# A minibinder for a Micromonosporaceae ribosomal subunit interface protein

The target, a ribosomal subunit interface protein from Micromonosporaceae, or possibly one domain of it: MVRVSAPPQPQVYVHGSIRPVLVEYASQKVTAALEHAPRPVLFVKLNLSHASARGVSEPYAVAVHADVSGVDIHVSATAATLTEAVDVAGQRLNARLSRAGRWR

The starting binder, 92 residues long: MLKPTPEQLARARQLAEQAAEELVEHPTKSNASLFMQVIRGISSAEVFNEVFGGDGQPDLYRRVKAAFYRAGDRAGLAEFEREYERVKRELQ

Here is the predicted structure of the unmutated complex.
């Protein structure tokens, strides 16, 4: 069995007003998804943003950039709340990680 | 058994208040789930009570319950109510 090291702590970049509890939630969700990566994760960048413009139906955005042993993974999502955007981004990240044949 | 530091207690209070406010402002299942995650991590009945107990009728407790109802998370509401009652018994 090949042992995979724990993913590094995400480098988090915040644009706009986002409560600290939501930043922690986003970090935990992304880290949890990457713990299932089939190869060591070299870095994780997490971008969280909140647009303050009126009329924006999905003002929260999440973007994840992970380097999994030289393979760049980018997923993103927008939503009405940050928690929803993070949940969707996490689901997309899980789907990308589960495509094991792409690691060859 | 590890005892939390004053800094850890202050942070737990802050995160609980923020999670409650987020749920009240946006009563979604995702925010209800976040709220319960934060609440399950509170190790101090005193911190829980400072946020939700107060002078017998804390407005935040009522508002969070209403938010669970609006989010459609009845299981989470029941769990929160049980935790509130557990804390009350512990602090008697």
């Amino acid at each position: 069995m090949v042992r995979v090291s724990a993913p590094p702590q995400p480098q988090v970049y915040v644009h706009g007003s986002i409560r600290p509890v939501l930043v922690e939630y986003a970090s935990q969700k992304v880290t949890a998804a990457l713990e299932h990566a089939p190869r060591p994760v070299l870095f994780v960048k997490l971008n969280l943003s909140h647009a303050s413009a009126r009329g924006v139906s999905e003002p929260y955005a999440v973007a994840v950039h992970a380097d999994v042993s030289g393979v760049d993974i980018h997923v993103s999502a927008t939503a009405a709340t940050l928690t929803e955007a993070v949940d969707v981004a996490g689901q997309r990240l899980n789907a990308r990680l589960s495509r094991a044949g792409r690691w060859r | 058994m590890l005892k939390p530091t004053p800094e850890q207690l202050a942070r737990a209070r802050q995160l609980a208040e923020q999670a409650a406010e987020e749920l009240v402002e946006h009563p979604t299942k995702s925010n209800a789930s976040l709220f319960m995650q934060v609440i399950r991590g509170i190790s101090s009945a005193e911190v829980f009570n400072e946020v939700f107990g107060g002078d017998g009728q804390p407005d935040l407790y009522r508002r969070v319950k209403a938010a669970f109802y609006r989010a459609g998370d009845r299981a989470g509401l029941a769990e929160f109510e049980r935790e509130y009652e557990r804390v009350k018994r512990e602090l008697q």

The site spans two largely helical stretches of the target, R19 to Q28 and T81 to D87. On binder helix 1, L15 and Q18 lie against target V21, R11 pairs with target E24, and E21, E22 and E25 form salt bridges with target R19. Binder H26, in the following loop, touches target T81. On binder helix 2, L34 meets target Y25, while S30, N31 and Q37 hydrogen-bond to target D87, T83 and Q28, respectively.

All structures and effects on binding here are computed, not measured. Each step alters the running best, initially the starting binder.

## Helix 3 and the contact helices

Step 1. What does G53F do in binder helix 3?

Result: Predicted affinity falls. G53 has no lasting contact with the target, and the variant cannot be placed reliably, so contacts do not explain the loss. The substitution is dropped.

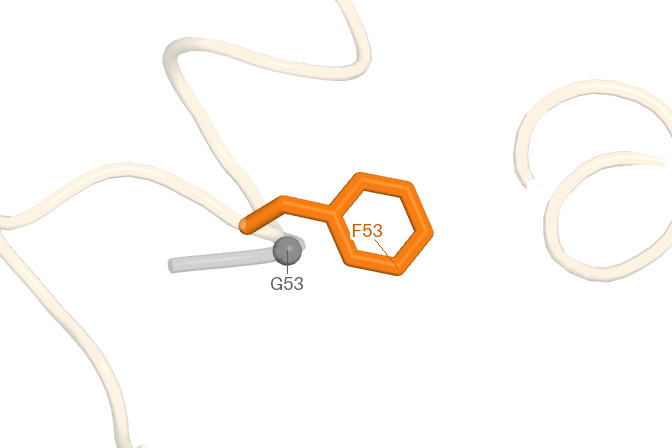
G53F overlaid on the earlier pose, with old side chains in gray, new ones in orange and target residues in blue, though none is near enough to appear here. Each close-up shows one of several predicted models, with close polar atoms joined by dashes; the text goes by what most predictions agree on, which may be fewer bonds.

Step 2. How does A19Y in helix 1 fare with S30K and N31T in helix 2?

Result: Predicted binding is greatly reduced, and none is kept. Binder A19 only grazes target V21, while S30 and N31 hydrogen-bond to target D87 and T83. The variant's position is uncertain; added bulk or disrupted hydrogen bonds could be responsible.

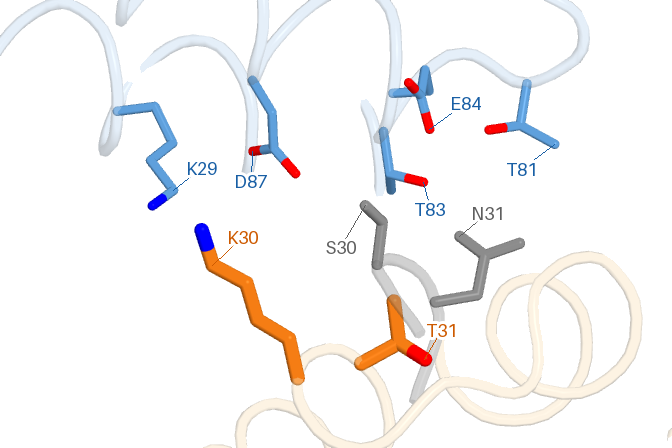
S30K and N31T overlaid on the earlier pose, with target K29, T81, T83, E84 and D87.

Step 3. What follows from A19G and E22R in helix 1, plus L34F in helix 2?

Result: Predicted affinity decreases sharply, so the starting binder stays. No dependable complex emerges. E22R reverses a charge that pairs with target R19, L34F enlarges a side chain resting on target Y25 and T83, and glycine tends to loosen helices. Any of these may contribute.

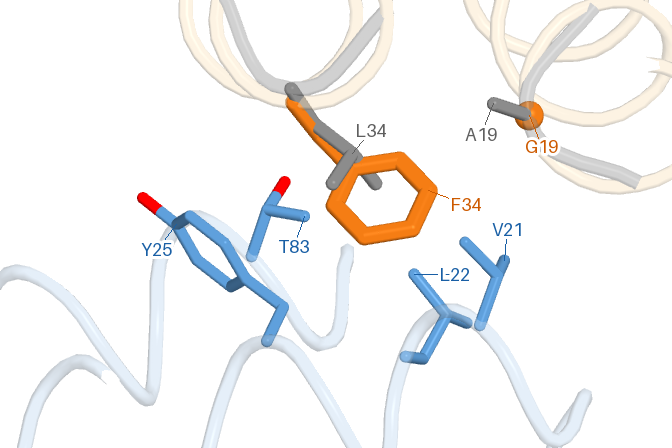
L34F and A19G overlaid on the earlier pose, with target V21, L22, Y25 and T83.

Step 4. What about E22V and N31H, with T28N in the loop between them?

Result: The set is computed to be strongly unfavorable and is discarded. Valine cannot keep the salt bridge to target R19, and histidine may not reproduce the hydrogen bond to target T83. Binder T28 only brushes target T81. Without a trustworthy pose, the cause remains open.

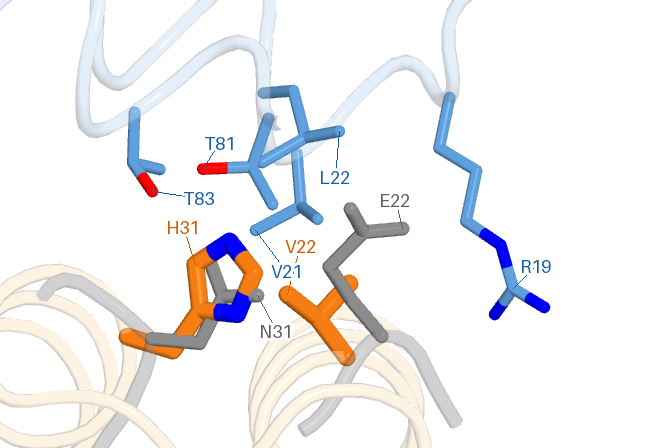
E22V and N31H beside target R19, V21, L22, T81 and T83.

## The helical face and positions outside it

Step 5. What happens with Q37M and I39L in helix 2, together with G53F?

Result: Predicted affinity rises greatly, and this becomes the running best. Binder Q37 hydrogen-bonds to target Q28, whereas M37 lies across target E24, Y25 and Q28. Flexible, nonpolar methionine plausibly suits the tyrosine ring and the carbon stems of its neighbors. Binder S33 also gains packing and a hydrogen bond with target Y25, and binder Q18 reaches target R19. Neither L39 nor F53 steadily touches the target, but this step alone cannot assign credit.

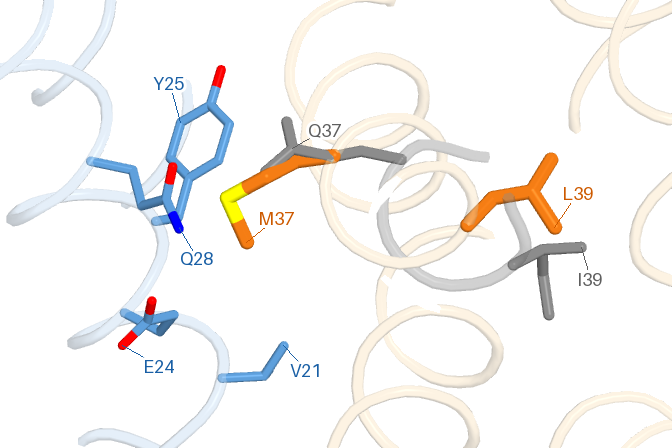
Q37M and I39L, with target V21, E24, Y25 and Q28.

Step 6. How do Q18L and A19R in helix 1 combine with S30V?

Result: Predicted affinity is far lower, and the set is dropped. Binder Q18 hydrogen-bonds to the backbone of target V21, and S30 to target D87; leucine and valine side chains can do neither. The new arginine also brings bulk near target V21. These are only possible causes, as the variant has no reliable placement.

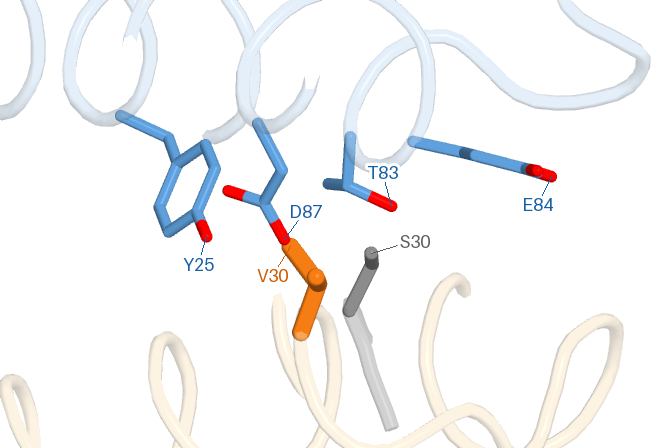
S30V overlaid on the earlier pose, with target Y25, T83, E84 and D87.

Step 7. What does K3E do in the binder's N-terminal loop?

Result: Predicted binding is improved, and K3E joins the running best. Neither lysine nor glutamate makes steady contact with the target. Elsewhere, binder L34 gains packing against target L22, but the contacts do not show how the charge reversal produces the improvement.

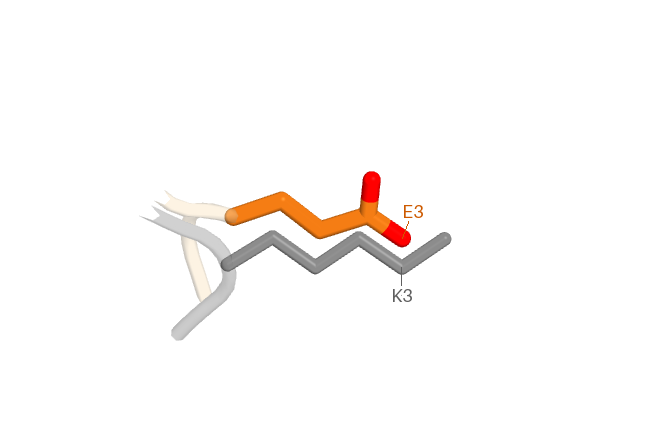
K3E, with no target residue near enough to draw.

## Around target V21 and Y25

Step 8. What comes of Q18E, M37D and E46H, in helices 1, 2 and 3?

Result: Predicted affinity falls steeply, leaving the running best as it is. Binder E18 keeps the backbone hydrogen bond to target V21, and position 46 stays off the interface. D37 trades methionine's packing for a salt bridge with target K29, while binder S33 and L34 lose their packing on target Y25 and L22, respectively. The new charge pair may be poor compensation for the lost nonpolar contact.

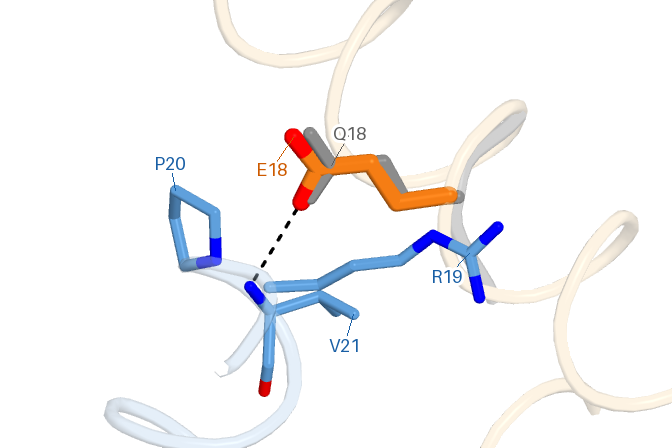
Q18E beside target R19, P20 and V21.

Step 9. What does L34F do by itself?

Result: It is computed to be highly unfavorable, so leucine stays. Binder L34 nestles among target V21, L22, Y25 and T83, linking both stretches of the site. The variant yields no convincing pose, suggesting that a rigid aromatic ring fits this space poorly.

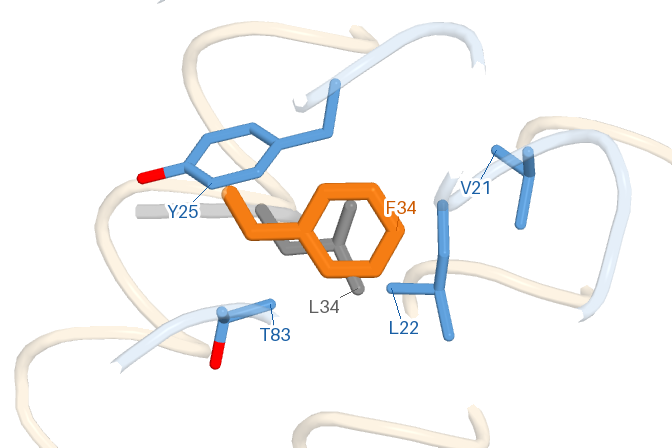
L34F among target V21, L22, Y25 and T83.

Step 10. How do R11Y and L15I in helix 1 fare alongside L34M?

Result: Predicted affinity decreases, and none is carried forward. Binder R11 now only skims target P20, whereas Y11 hydrogen-bonds to target E24. I15 and M34 keep the partners of the leucines they replace, but binder E22 loses its packing against target L22. Subtler differences in shape may matter, though no single substitution can be blamed.

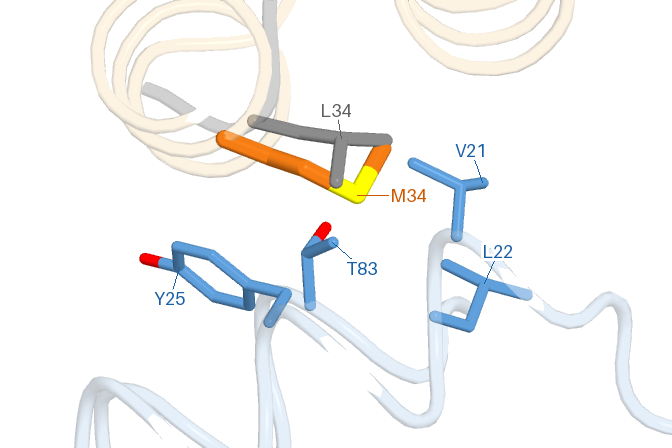
L34M among target V21, L22, Y25 and T83.

Step 11. What happens with Q18L and E21Q in helix 1 and S33D in helix 2?

Result: Predicted binding is much reduced, and the set is rejected. Binder L18 touches target V21 but loses the backbone hydrogen bond, and Q21 touches target R19 without a salt bridge. D33 still rests on target Y25 but puts a negative charge near target D87. Lost polar bonds and added repulsion could both contribute.

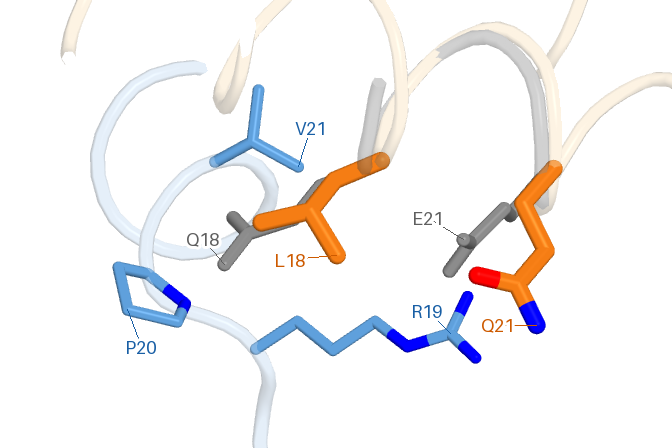
Q18L and E21Q beside target R19, P20 and V21.

## Along binder helix 2

Step 12. What is the effect of S30M alone?

Result: Predicted affinity is much lower, and serine is retained. Binder S30 sits against target T83 and E84 while hydrogen-bonding to target D87. Methionine lacks the hydroxyl and probably needs more room than is available, although its placement is unresolved.

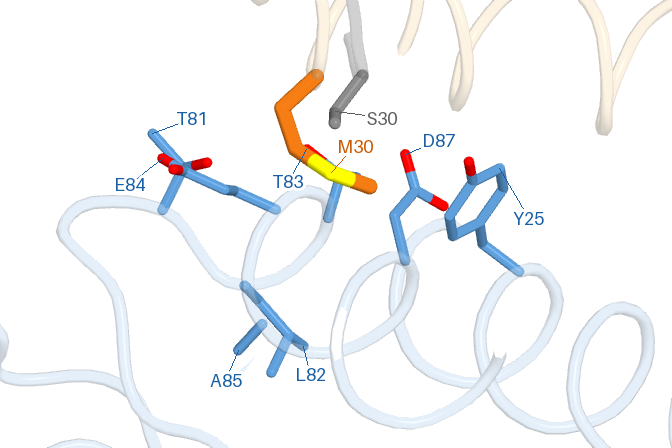
S30M overlaid on the earlier pose, with nearby target residues including Y25, T83, E84 and D87.

Step 13. How does the binder respond to L34K?

Result: Predicted affinity falls a long way, and the substitution is dropped. No credible complex is found. Lysine would bring a charge among target V21, L22 and Y25, where shedding its surrounding water is likely to be costly.

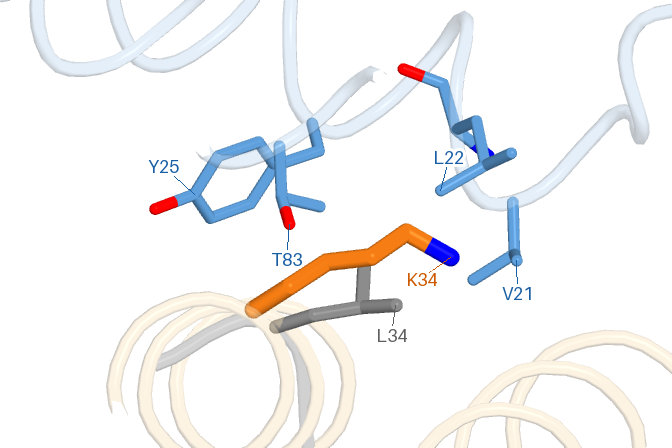
L34K overlaid on the earlier pose, with target V21, L22, Y25 and T83.

Step 14. What about L34V and M37L, combined with Q18E?

Result: Together they are computed to be very unfavorable and are not kept. Binder V34 retains leucine's partners and E18 retains the backbone hydrogen bond, but L37 does not reach target E24. Binder L15 and H26 also lose touch with target P20 and T81, respectively. Shorter side chains may fill the site less well, though Q18E could share the blame.

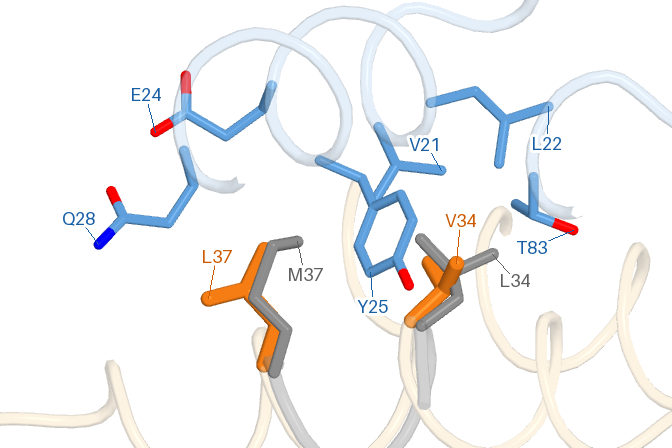
L34V and M37L with target V21, L22, E24, Y25, Q28 and T83.

Step 15. What does N31P change?

Result: Predicted affinity decreases greatly, so asparagine stays. Binder N31 hydrogen-bonds to target T83, whereas proline makes no stable contact, and binder L34 loses its packing against target L22. The missing bond is a likely cause, and proline may also distort the helix.

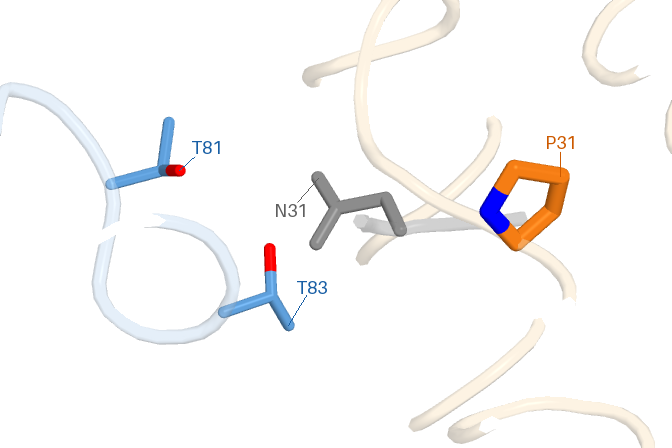
N31P near target T81 and T83.

Step 16. What happens when M37Q restores the starting residue?

Result: Predicted binding is sharply reduced, and methionine remains. Glutamine regains the hydrogen bond to target Q28 and still touches target Y25, but gives up packing on target E24 and Q28. Binder L34 also loses contact with target L22. This isolated reversal supports M37 as a major contributor in step 5, probably through its broader packing.

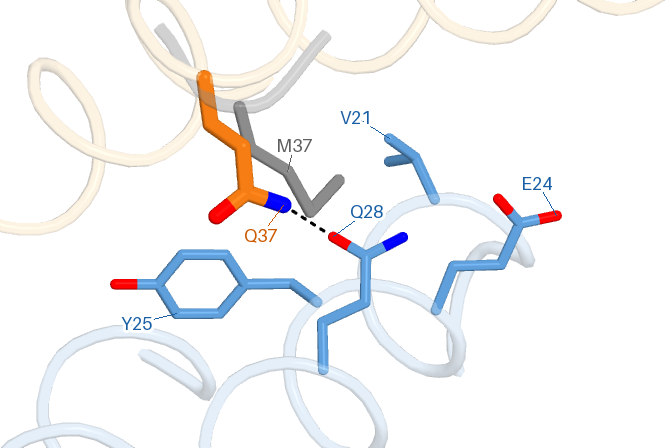
M37Q beside target V21, E24, Y25 and Q28.

Step 17. How does S30A fare?

Result: Predicted affinity is lower, and the running best stands. Alanine keeps the packing against target T83 and E84 but loses the hydrogen bond to target D87. The decline is smaller than with methionine, suggesting that both serine's hydroxyl and its small size matter.

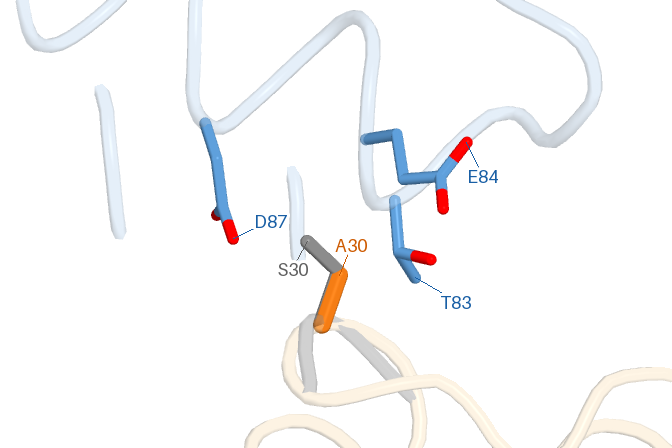
S30A beside target T83, E84 and D87.

## The whole interface

The best design overall comes from step 7 and carries K3E, Q37M, I39L and G53F. Its predicted affinity is far higher than the starting binder's, and its interface is modelled with confidence.

Its sequence: MLEPTPEQLARARQLAEQAAEELVEHPTKSNASLFMMVLRGISSAEVFNEVFFGDGQPDLYRRVKAAFYRAGDRAGLAEFEREYERVKRELQ

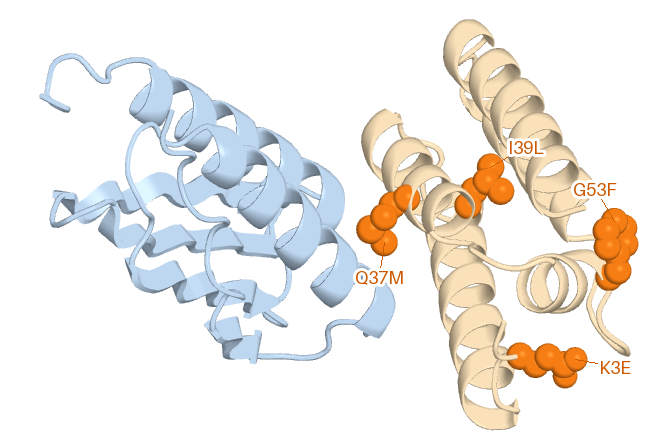
The final complex, with the target pale blue, the binder pale orange and side chains that differ from the start as orange spheres.

What does this target want from a binder?

The predictions favor a nonpolar center, with binder L34 among target V21, L22, Y25 and T83, and binder M37 across target E24, Y25 and Q28. Beside it they favor compact hydrogen-bonding side chains, S30 for target D87 and N31 for target T83. Single substitutions support each of these choices.

On helix 1, the favored design keeps L15 against target P20 and V21, Q18 bonded to the target backbone, and acidic E21 and E22 facing target R19. That evidence is less direct, since these positions change only in combinations.

The predictions argue against phenylalanine or lysine at binder position 34, bulk or a missing hydroxyl at 30, proline at 31 and glutamine at 37. More tentatively, they disfavor aspartate at 33 or 37. A new hydrogen bond or salt bridge is not expected to help if it costs the packing around target Y25.